# Substitutions in an antibody Fv against a Sphingomonas S4 domain protein

The target is the RNA-binding S4 domain-containing protein from Sphingomonas.

Target sequence: MSETIRIDKFLWFIRLARTRGLAQDIVAAGRMRVTGRIVERAHTAVRVGDVLTFPMHGRVRVIRVEMIPTRRGPAVEARACYTDLSPAPVPEGDHRDADLNGQA

Starting Fv, numbered sequentially along each chain: VH: QVQLQESGPGLVKPSETLSLTCTVSGFSVSSYFLHWVRQAPGKGLEWLGVIEINGKTRYNTPFTSRLTISVDTSKNQFSLKLSSVTAADTAVYYCARKDNGALDHWGQGTLVTVSS VL: EIVLTQSPDFQSVTPKEKVTITCRASQSVRYSLHWYQQKPDQSPKLLIKHISQLQSGIPSRFSGSGSGTDFTLTINSLEAEDAATYYCQQDENGRYTFGQGTKLEIK

Folding the sequences together gives this model.
């Protein structure tokens, strides 16, 4: 059985959401997609290889899951759990500063 | 100041085990996915495998029965063992660090020759 | 397995000219396509990640483009120091593959 995690816990553990409540709000807004499918439930399973697309801090984030985290660890550990695929027409700038700096 | 350095014997006999170590500095082996890649003389790059920060490994399909990648956190090193080698395993072996999907830092490479 | 096929295998080029190297994937790799430069007797060096993101310290004459299965590395106004072998690499499915390489030589 493939290892999975709830999407709200995932966003919180990888420091893309500062609180689990914010993660739940992001999902509930109905603009989250997992591998192209709209997701509205905070307990939706996420697995390695999934592509998550969602708005955050005024930008669209696109990430691929690399590893299922077991805790909300240091920022470098969080970054190892995903690959940032977000398009950037300019070099990583203002919105990139918010990626792992999300007020944790 | 990120550095990776391969080390190990340059000559290995057929049927024996090739064993290499990558010593890193400027980062912790426990914080990044770590890769081995090789290049036979005059040939292209061939990915061998990866070890994740949780110790889980993935190996390129031809090597799944012969390859072991492991980490020694106390020495800040990770290692490669390739069993039952033949002349086809003669190559320059590289260790590399993954950052955001790509291999952003590489060791200088070490040539391993498999010969009687 | 995702196979990456580069074209051409070899190209002899004149300085100052524009060079185009292509990489075709056997299936979609979306944005997970990266380019490396390897000079003789050196380790590979990351040039571009995620199709078009030029790495720090890489001259602006290098650029990447493409989508899905078809990708291009462009060197605008080739310089002598660009003589090297270039590889594309994908990580879309967590199993890494490299193209066979494109060797550029200066005429």
């Amino acid at each position: 059985m493939s290892e999975t995690i709830r999407i709200d816990k995932f966003l919180w553990f990888i420091r893309l959401a500062r609180t689990r409540g914010l993660a739940q709000d992001i999902v509930a807004a109905g603009r989250m997609r997992v591998t192209g499918r709209i997701v509205e439930r905070a307990h939706t399973a996420v697995r390695v290889g999934d592509v998550l697309t969602f708005p955050m801090h005024g930008r669209v984030r696109v990430i691929r899951v690399e590893m299922i985290p077991t805790r909300r660890g240091p920022a470098v550990e969080a970054r190892a759990c995903y690959t940032d695929l977000s398009p950037a027409p300019v070099p990583e700038g203002d919105h990139r500063d918010a990626d792992l700096n999300g007020q944790a | 100041q990120v550095q990776l350095q391969e080390s190990g014997p340059g000559l290995v006999k057929p049927s024996e085990t090739l064993s290499l170590t990558c010593t890193v500095s400027g980062f912790s082996v426990s914080s990044y996915f770590l890769h081995w890649v090789r290049q036979a003389p005059g040939k292209g790059l061939e990915w061998l495998g990866v070890i994740e920060i949780n110790g889980k490994t993935r190996y390129n399909t031809p090597f799944t029965s012969r390859l072991t990648i492991s980490v020694d956190t106390s020495k800040n090193q990770f290692s490669l063992k390739l069993s039952s080698v033949t002349a086809a395993d003669t190559a320059v072996y590289y260790c590399a660090r993954k950052d955001n999907g790509a291999l952003d830092h590489w060791g200088q490479g070490t040539l391993v020759t498999v010969s009687s | 397995e995702i196979v990456l096929t580069q074209s051409p295998d070899f190209q002899s080029v004149t300085p100052k000219e524009k060079v185009t190297i292509t990489c075709r994937a056997s299936q979609s790799v979306r944005y997970s396509l990266h380019w490396y430069q390897q000079k003789p007797d050196q380790s590979p060096k990351l040039l571009i990640k995620h199709i078009s993101q030029l790495q720090s310290g890489i001259p602006s004459r290098f650029s990447g483009s493409g989508s899905g299965t078809d990708f291009t590395l462009t060197i605008n106004s080739l310089e002598a120091e660009d003589a090297a072998t270039y590889y594309c690499q994908q990580d879309e499915n967590g199993r890494y593959t490299f193209g066979q390489g494109t060797k550029l030589e200066i005429k």

Every structure and outcome here is computed, and none has been confirmed by experiment.

## Light S28T

If light S28T is applied to the starting Fv, predicted binding goes up. Neither serine nor threonine at this CDR-L1 position holds a steady contact with the target. Elsewhere, light Y31 picks up target V51, and light D91 no longer sits close to the like charge of target E66. The β-branched threonine may adjust the loop, but no direct contact explains the gain. This design becomes the incumbent.

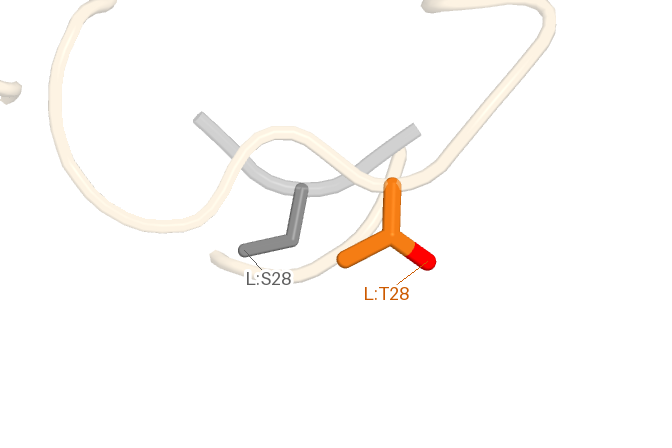
Light S28T, with the old side chain gray and the new one orange; target residues, blue in close-ups, are too distant to appear here. Only one of the repeated predictions is pictured each time, with dashes for its possible hydrogen bonds; the text counts only contacts that most of the models share.

## Heavy S31F

Heavy S31F leaves predicted affinity about where it was. The CDR-H1 serine rests against target V76, and phenylalanine extends that contact to P74 and E77. Covering more surface evidently adds little here, and the incumbent stays.

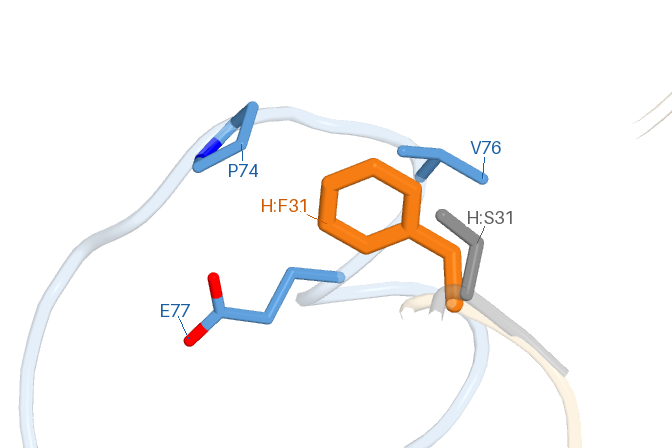
Heavy S31F with target P74, V76 and E77.

## Heavy N100Y

Against this target, heavy N100Y is predicted to be strongly unfavorable. The CDR-H3 asparagine lies against target D84 and hydrogen-bonds to its backbone. With tyrosine, the Fv cannot be placed reliably. I suspect that a short amide reaches the main chain where a long side chain cannot fit. We keep asparagine.

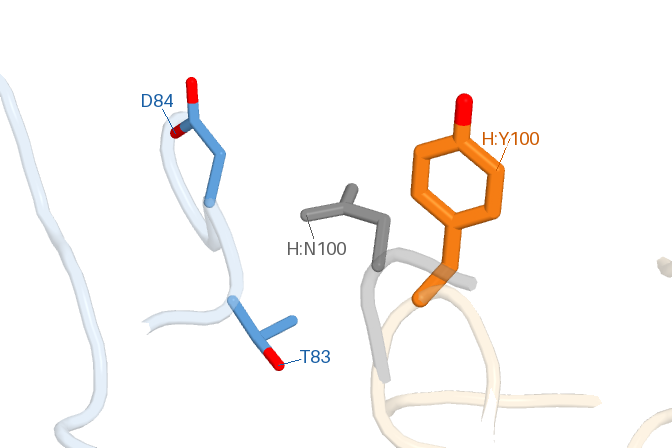
Heavy N100Y with target T83 and D84.

## Heavy G101R + light Y31R

For heavy G101R + light Y31R, the computed outcome relative to the incumbent is a large loss. Heavy G101 in CDR-H3 only grazes target T83, while light Y31 in CDR-L1 covers target V51 and L85. The variant has no dependable pose and is dropped. Arginine could crowd the first site or suit the hydrophobic second site poorly, and this pair cannot separate the two.

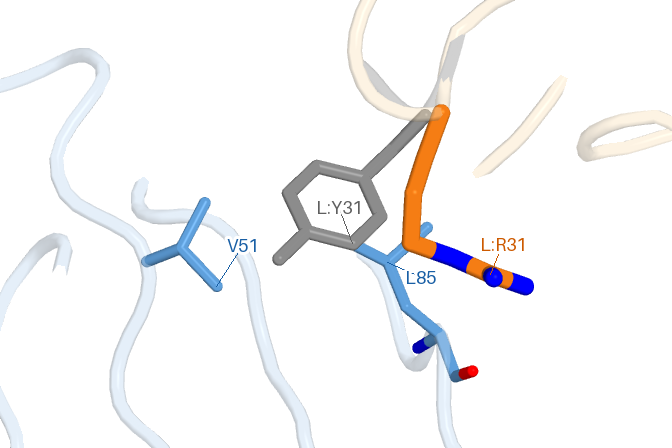
Light Y31R, laid onto the earlier design's pose, with target V51 and L85.

## Heavy I53Y + light D91K

Once heavy I53Y + light D91K is introduced, the Fv is predicted to bind far more loosely. Heavy I53 in CDR-H2 nestles against target M67, E77 and A80. Light D91 in CDR-L3 holds target R64 through a salt bridge and a backbone hydrogen bond. Lysine would put like charges together, and tyrosine may be too bulky, but without a trustworthy pose or separate substitutions I cannot assign the blame. Neither is kept.

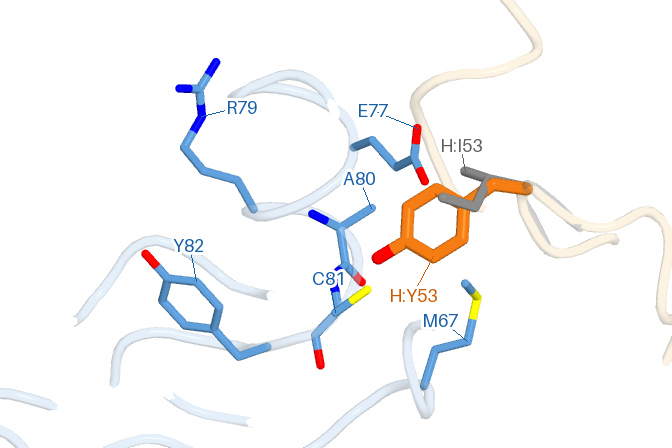
Heavy I53Y, laid onto the earlier design's pose, with target M67, E77, R79, A80, C81 and Y82.

## Heavy G101N

Consider heavy G101N, which sharply worsens modelled binding. Glycine just brushes target T83, and with asparagine no convincing arrangement emerges. Changing this position alone is therefore enough to do the damage. Perhaps there is no room for a side chain, or the loop needs backbone angles that favor glycine. The incumbent stands.

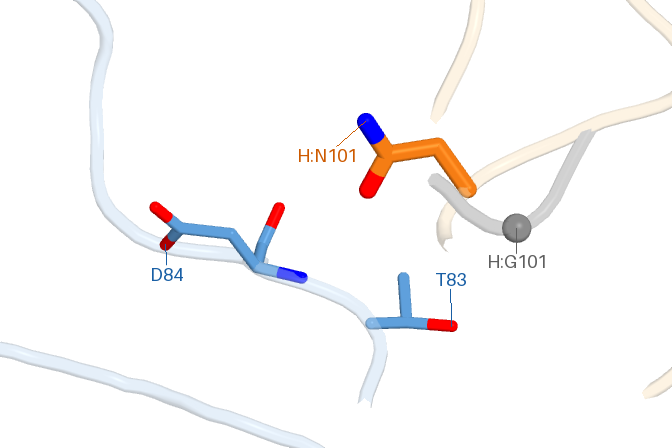
Heavy G101N, laid onto the earlier design's pose, with target T83 and D84.

## Light Y31F + light E92Q

If light Y31F + light E92Q is applied, predicted binding falls steeply. Phenylalanine preserves the ring's contacts with target V51 and L85. In CDR-L3, however, light E92 makes a backbone hydrogen bond to target R64, which glutamine scarcely reaches. Losing that bond and a negative charge near the arginine is a plausible cause, though the missing tyrosine hydroxyl may also matter. Both substitutions are discarded.

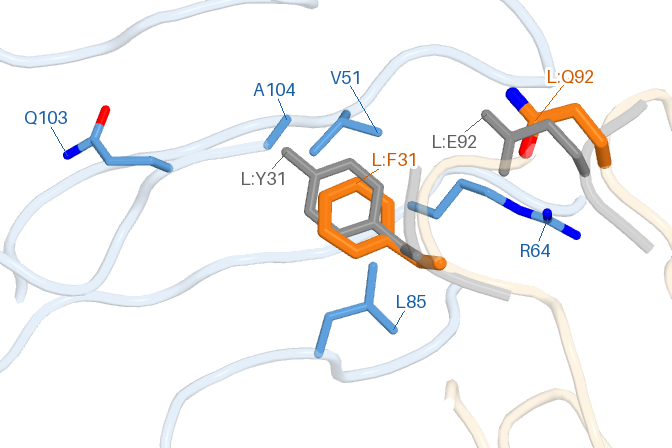
Light Y31F + light E92Q with target V51, R64, L85, Q103 and A104.

## Heavy I53V

Here is what heavy I53V does: it lowers predicted affinity. Isoleucine spans target M67 and the helical residues E77 and A80, whereas valine retains only M67. One carbon less apparently leaves the side chain short of the helix, so isoleucine stays.

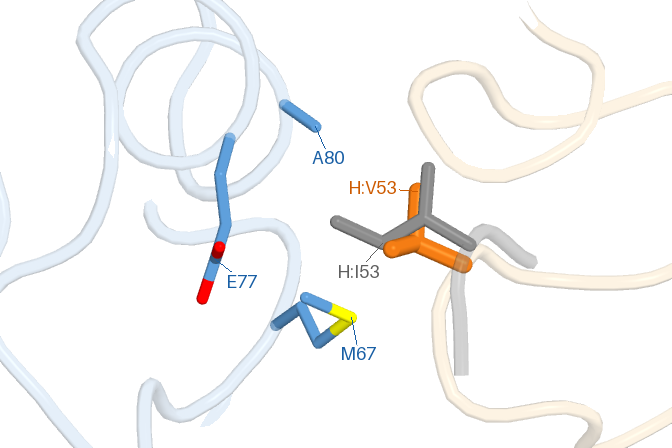
Heavy I53V with target M67, E77 and A80.

## Heavy G101F + light E92D

Heavy G101F + light E92D is computed to be strongly unfavorable. In the incumbent, the glycine skims target T83 and the glutamate's backbone bonds to target R64; the variant has no reliable pose to compare. Aspartate keeps the charge with less reach, and its own effect is unknown. Judging from heavy G101N, losing glycine could suffice. The incumbent is unchanged.

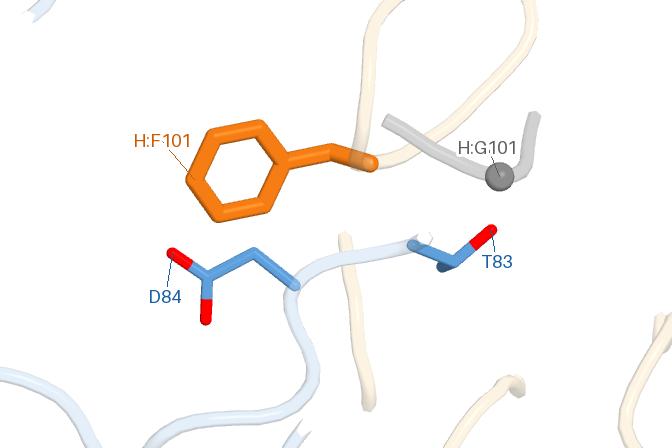
Heavy G101F with target T83 and D84.

## Heavy K98F

For heavy K98F, the predicted outcome against the incumbent is a gain. The CDR-H3 lysine forms a salt bridge with target E66 but also sits near the positive target R64. Phenylalanine lies against E66 without that repulsion, which may outweigh the lost bridge. Along the loop, the heavy G101 backbone gains a hydrogen bond to target T83, while heavy N100 loses its packing against target D84. This is the new incumbent.

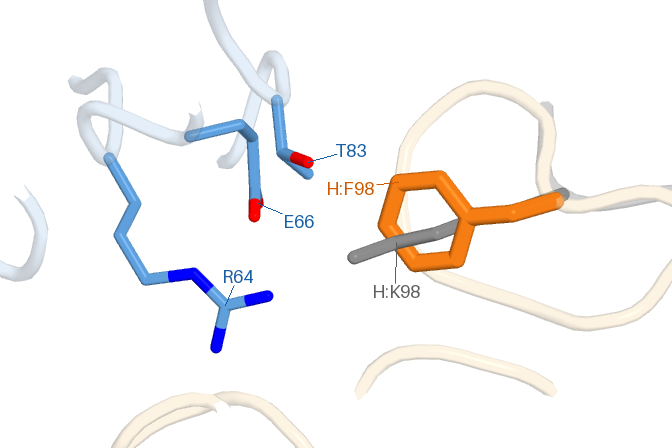
Heavy K98F with target R64, E66 and T83.

## Heavy E52L + light D91Y

Once heavy E52L + light D91Y is introduced, the Fv is expected to bind more tightly. In CDR-H2, glutamate hardly meets target E66 and M67, whereas leucine settles against M67. Light Y91 gives up aspartate's salt bridge and backbone bond to target R64, instead lying against R64 and E66 and hydrogen-bonding to E66. Heavy F33 also gains target A80.

Both substitutions replace an acid near target E66 with a side chain that packs, so either or both could account for the gain. They enter the incumbent together.

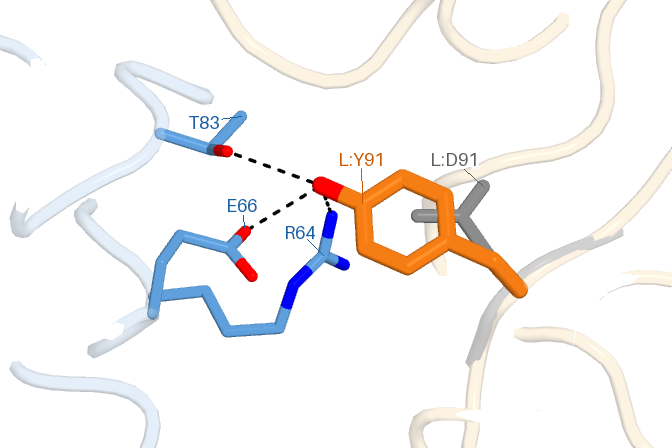
Light D91Y with target R64, E66 and T83.

## Heavy F33I

Consider heavy F33I, which greatly weakens predicted binding. The CDR-H1 phenylalanine covers target E66, M67 and A80, while isoleucine loses M67 and only grazes the other two. Hydrophobicity alone seems insufficient without the ring's breadth, and we keep phenylalanine.

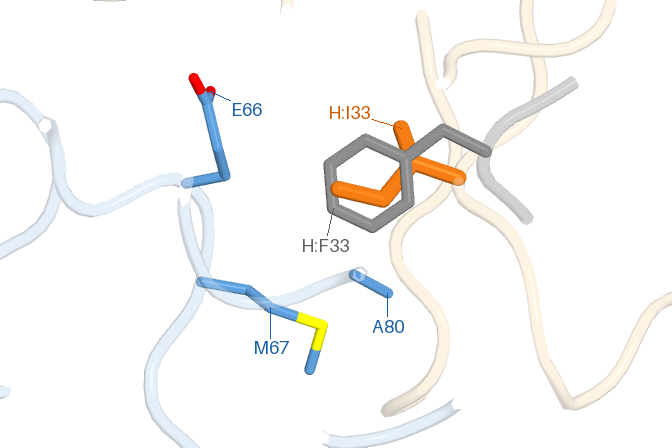
Heavy F33I with target E66, M67 and A80.

## Heavy Y32K

If heavy Y32K is applied, modelled binding goes down. The CDR-H1 tyrosine leans on target V76, but lysine finds no stable partner, and heavy S31 loses V76 too. A new hydrogen bond from heavy N100 to target R79 apparently does not make up for uncovering the valine. Tyrosine stays.

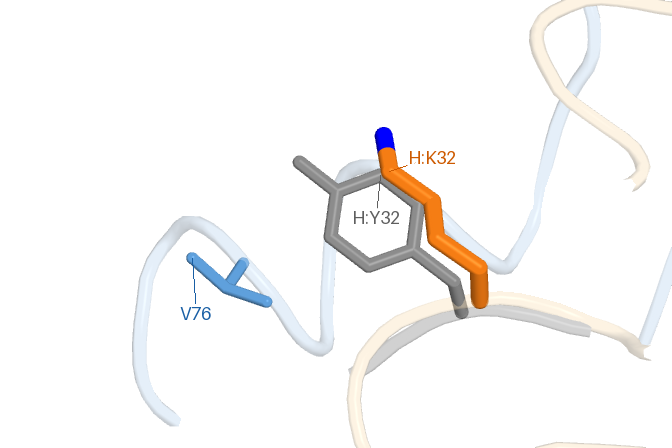
Heavy Y32K with target V76.

## Heavy N100R

Heavy N100R lowers predicted affinity substantially. Asparagine's hydrogen bond to the target D84 backbone disappears, and arginine makes only glancing contact with target T83. Heavy G101 loses its bond to T83, and heavy S31 comes off target V76. As with tyrosine, a larger residue seems to spoil a close fit. The incumbent holds.

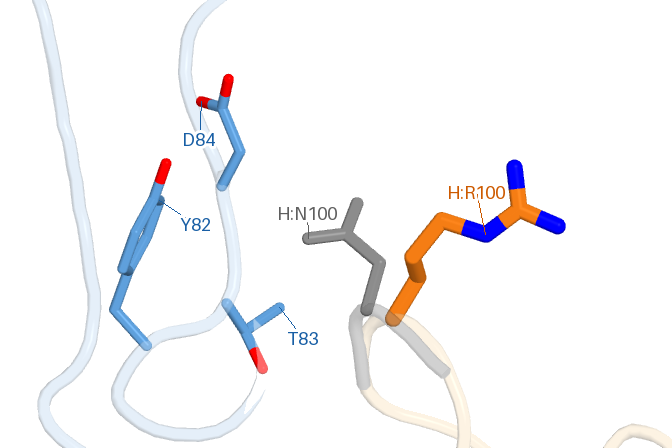
Heavy N100R with target Y82, T83 and D84.

## Light Y91H

Against this target, light Y91H is predicted to be unfavorable. Histidine keeps the hydrogen bond to target E66, and both it and light E92 gain backbone hydrogen bonds to target R64. Tyrosine's packing across R64 and E66 is lost, however, and appears to be worth more than the added bonds. Tyrosine is retained.

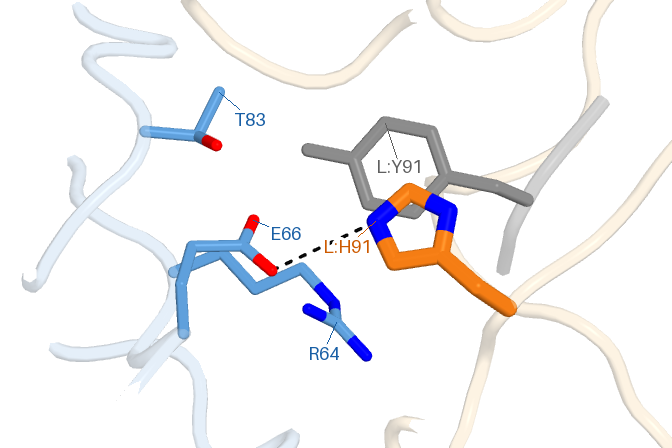
Light Y91H with target R64, E66 and T83.

## The final design and what the target wants

The best design carries heavy E52L + heavy K98F + light S28T + light D91Y. It is predicted to bind far better than the starting Fv, through a confidently modelled interface.

Final sequence: VH: QVQLQESGPGLVKPSETLSLTCTVSGFSVSSYFLHWVRQAPGKGLEWLGVILINGKTRYNTPFTSRLTISVDTSKNQFSLKLSSVTAADTAVYYCARFDNGALDHWGQGTLVTVSS VL: EIVLTQSPDFQSVTPKEKVTITCRASQTVRYSLHWYQQKPDQSPKLLIKHISQLQSGIPSRFSGSGSGTDFTLTINSLEAEDAATYYCQQYENGRYTFGQGTKLEIK

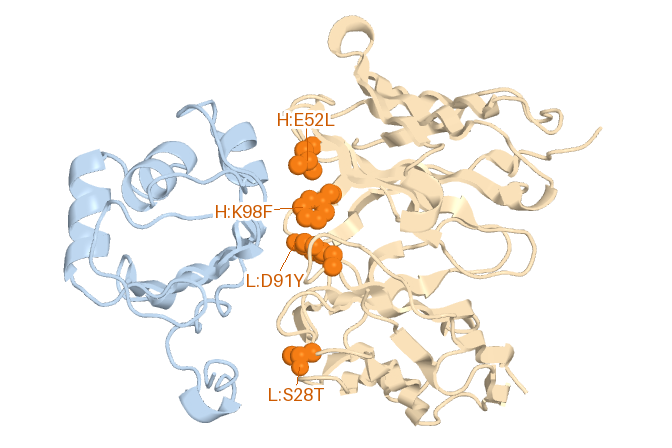
The final complex, with the target pale blue, the Fv pale orange and side chains that differ from the start as orange spheres.

At target R64 and E66, the predictions favor aromatic packing from heavy F98 and light Y91, with light S32 hydrogen-bonding to R64. Because these opposite charges are neighbors, a charged partner for one risks repelling the other. The final design's salt bridge lies elsewhere, between heavy K56 and target E3.

Around target M67 and the helix bearing V76 and A80, they favor nonpolar side chains with enough reach: rings at heavy 32 and 33, isoleucine at heavy 53 and, less certainly, leucine at heavy 52. Light Y31 covers another hydrophobic patch, target V51, V62 and L85, with light H50 joining it on L85. Threonine is preferred at light 28, apparently indirectly.

Along target T83 and D84, they favor small residues that hydrogen-bond at close range, namely heavy N100 and the backbone of heavy G101. The predictions argue against enlarging either one, trimming heavy F33, heavy I53 or light Y91, or replacing the ring on target V76 with lysine.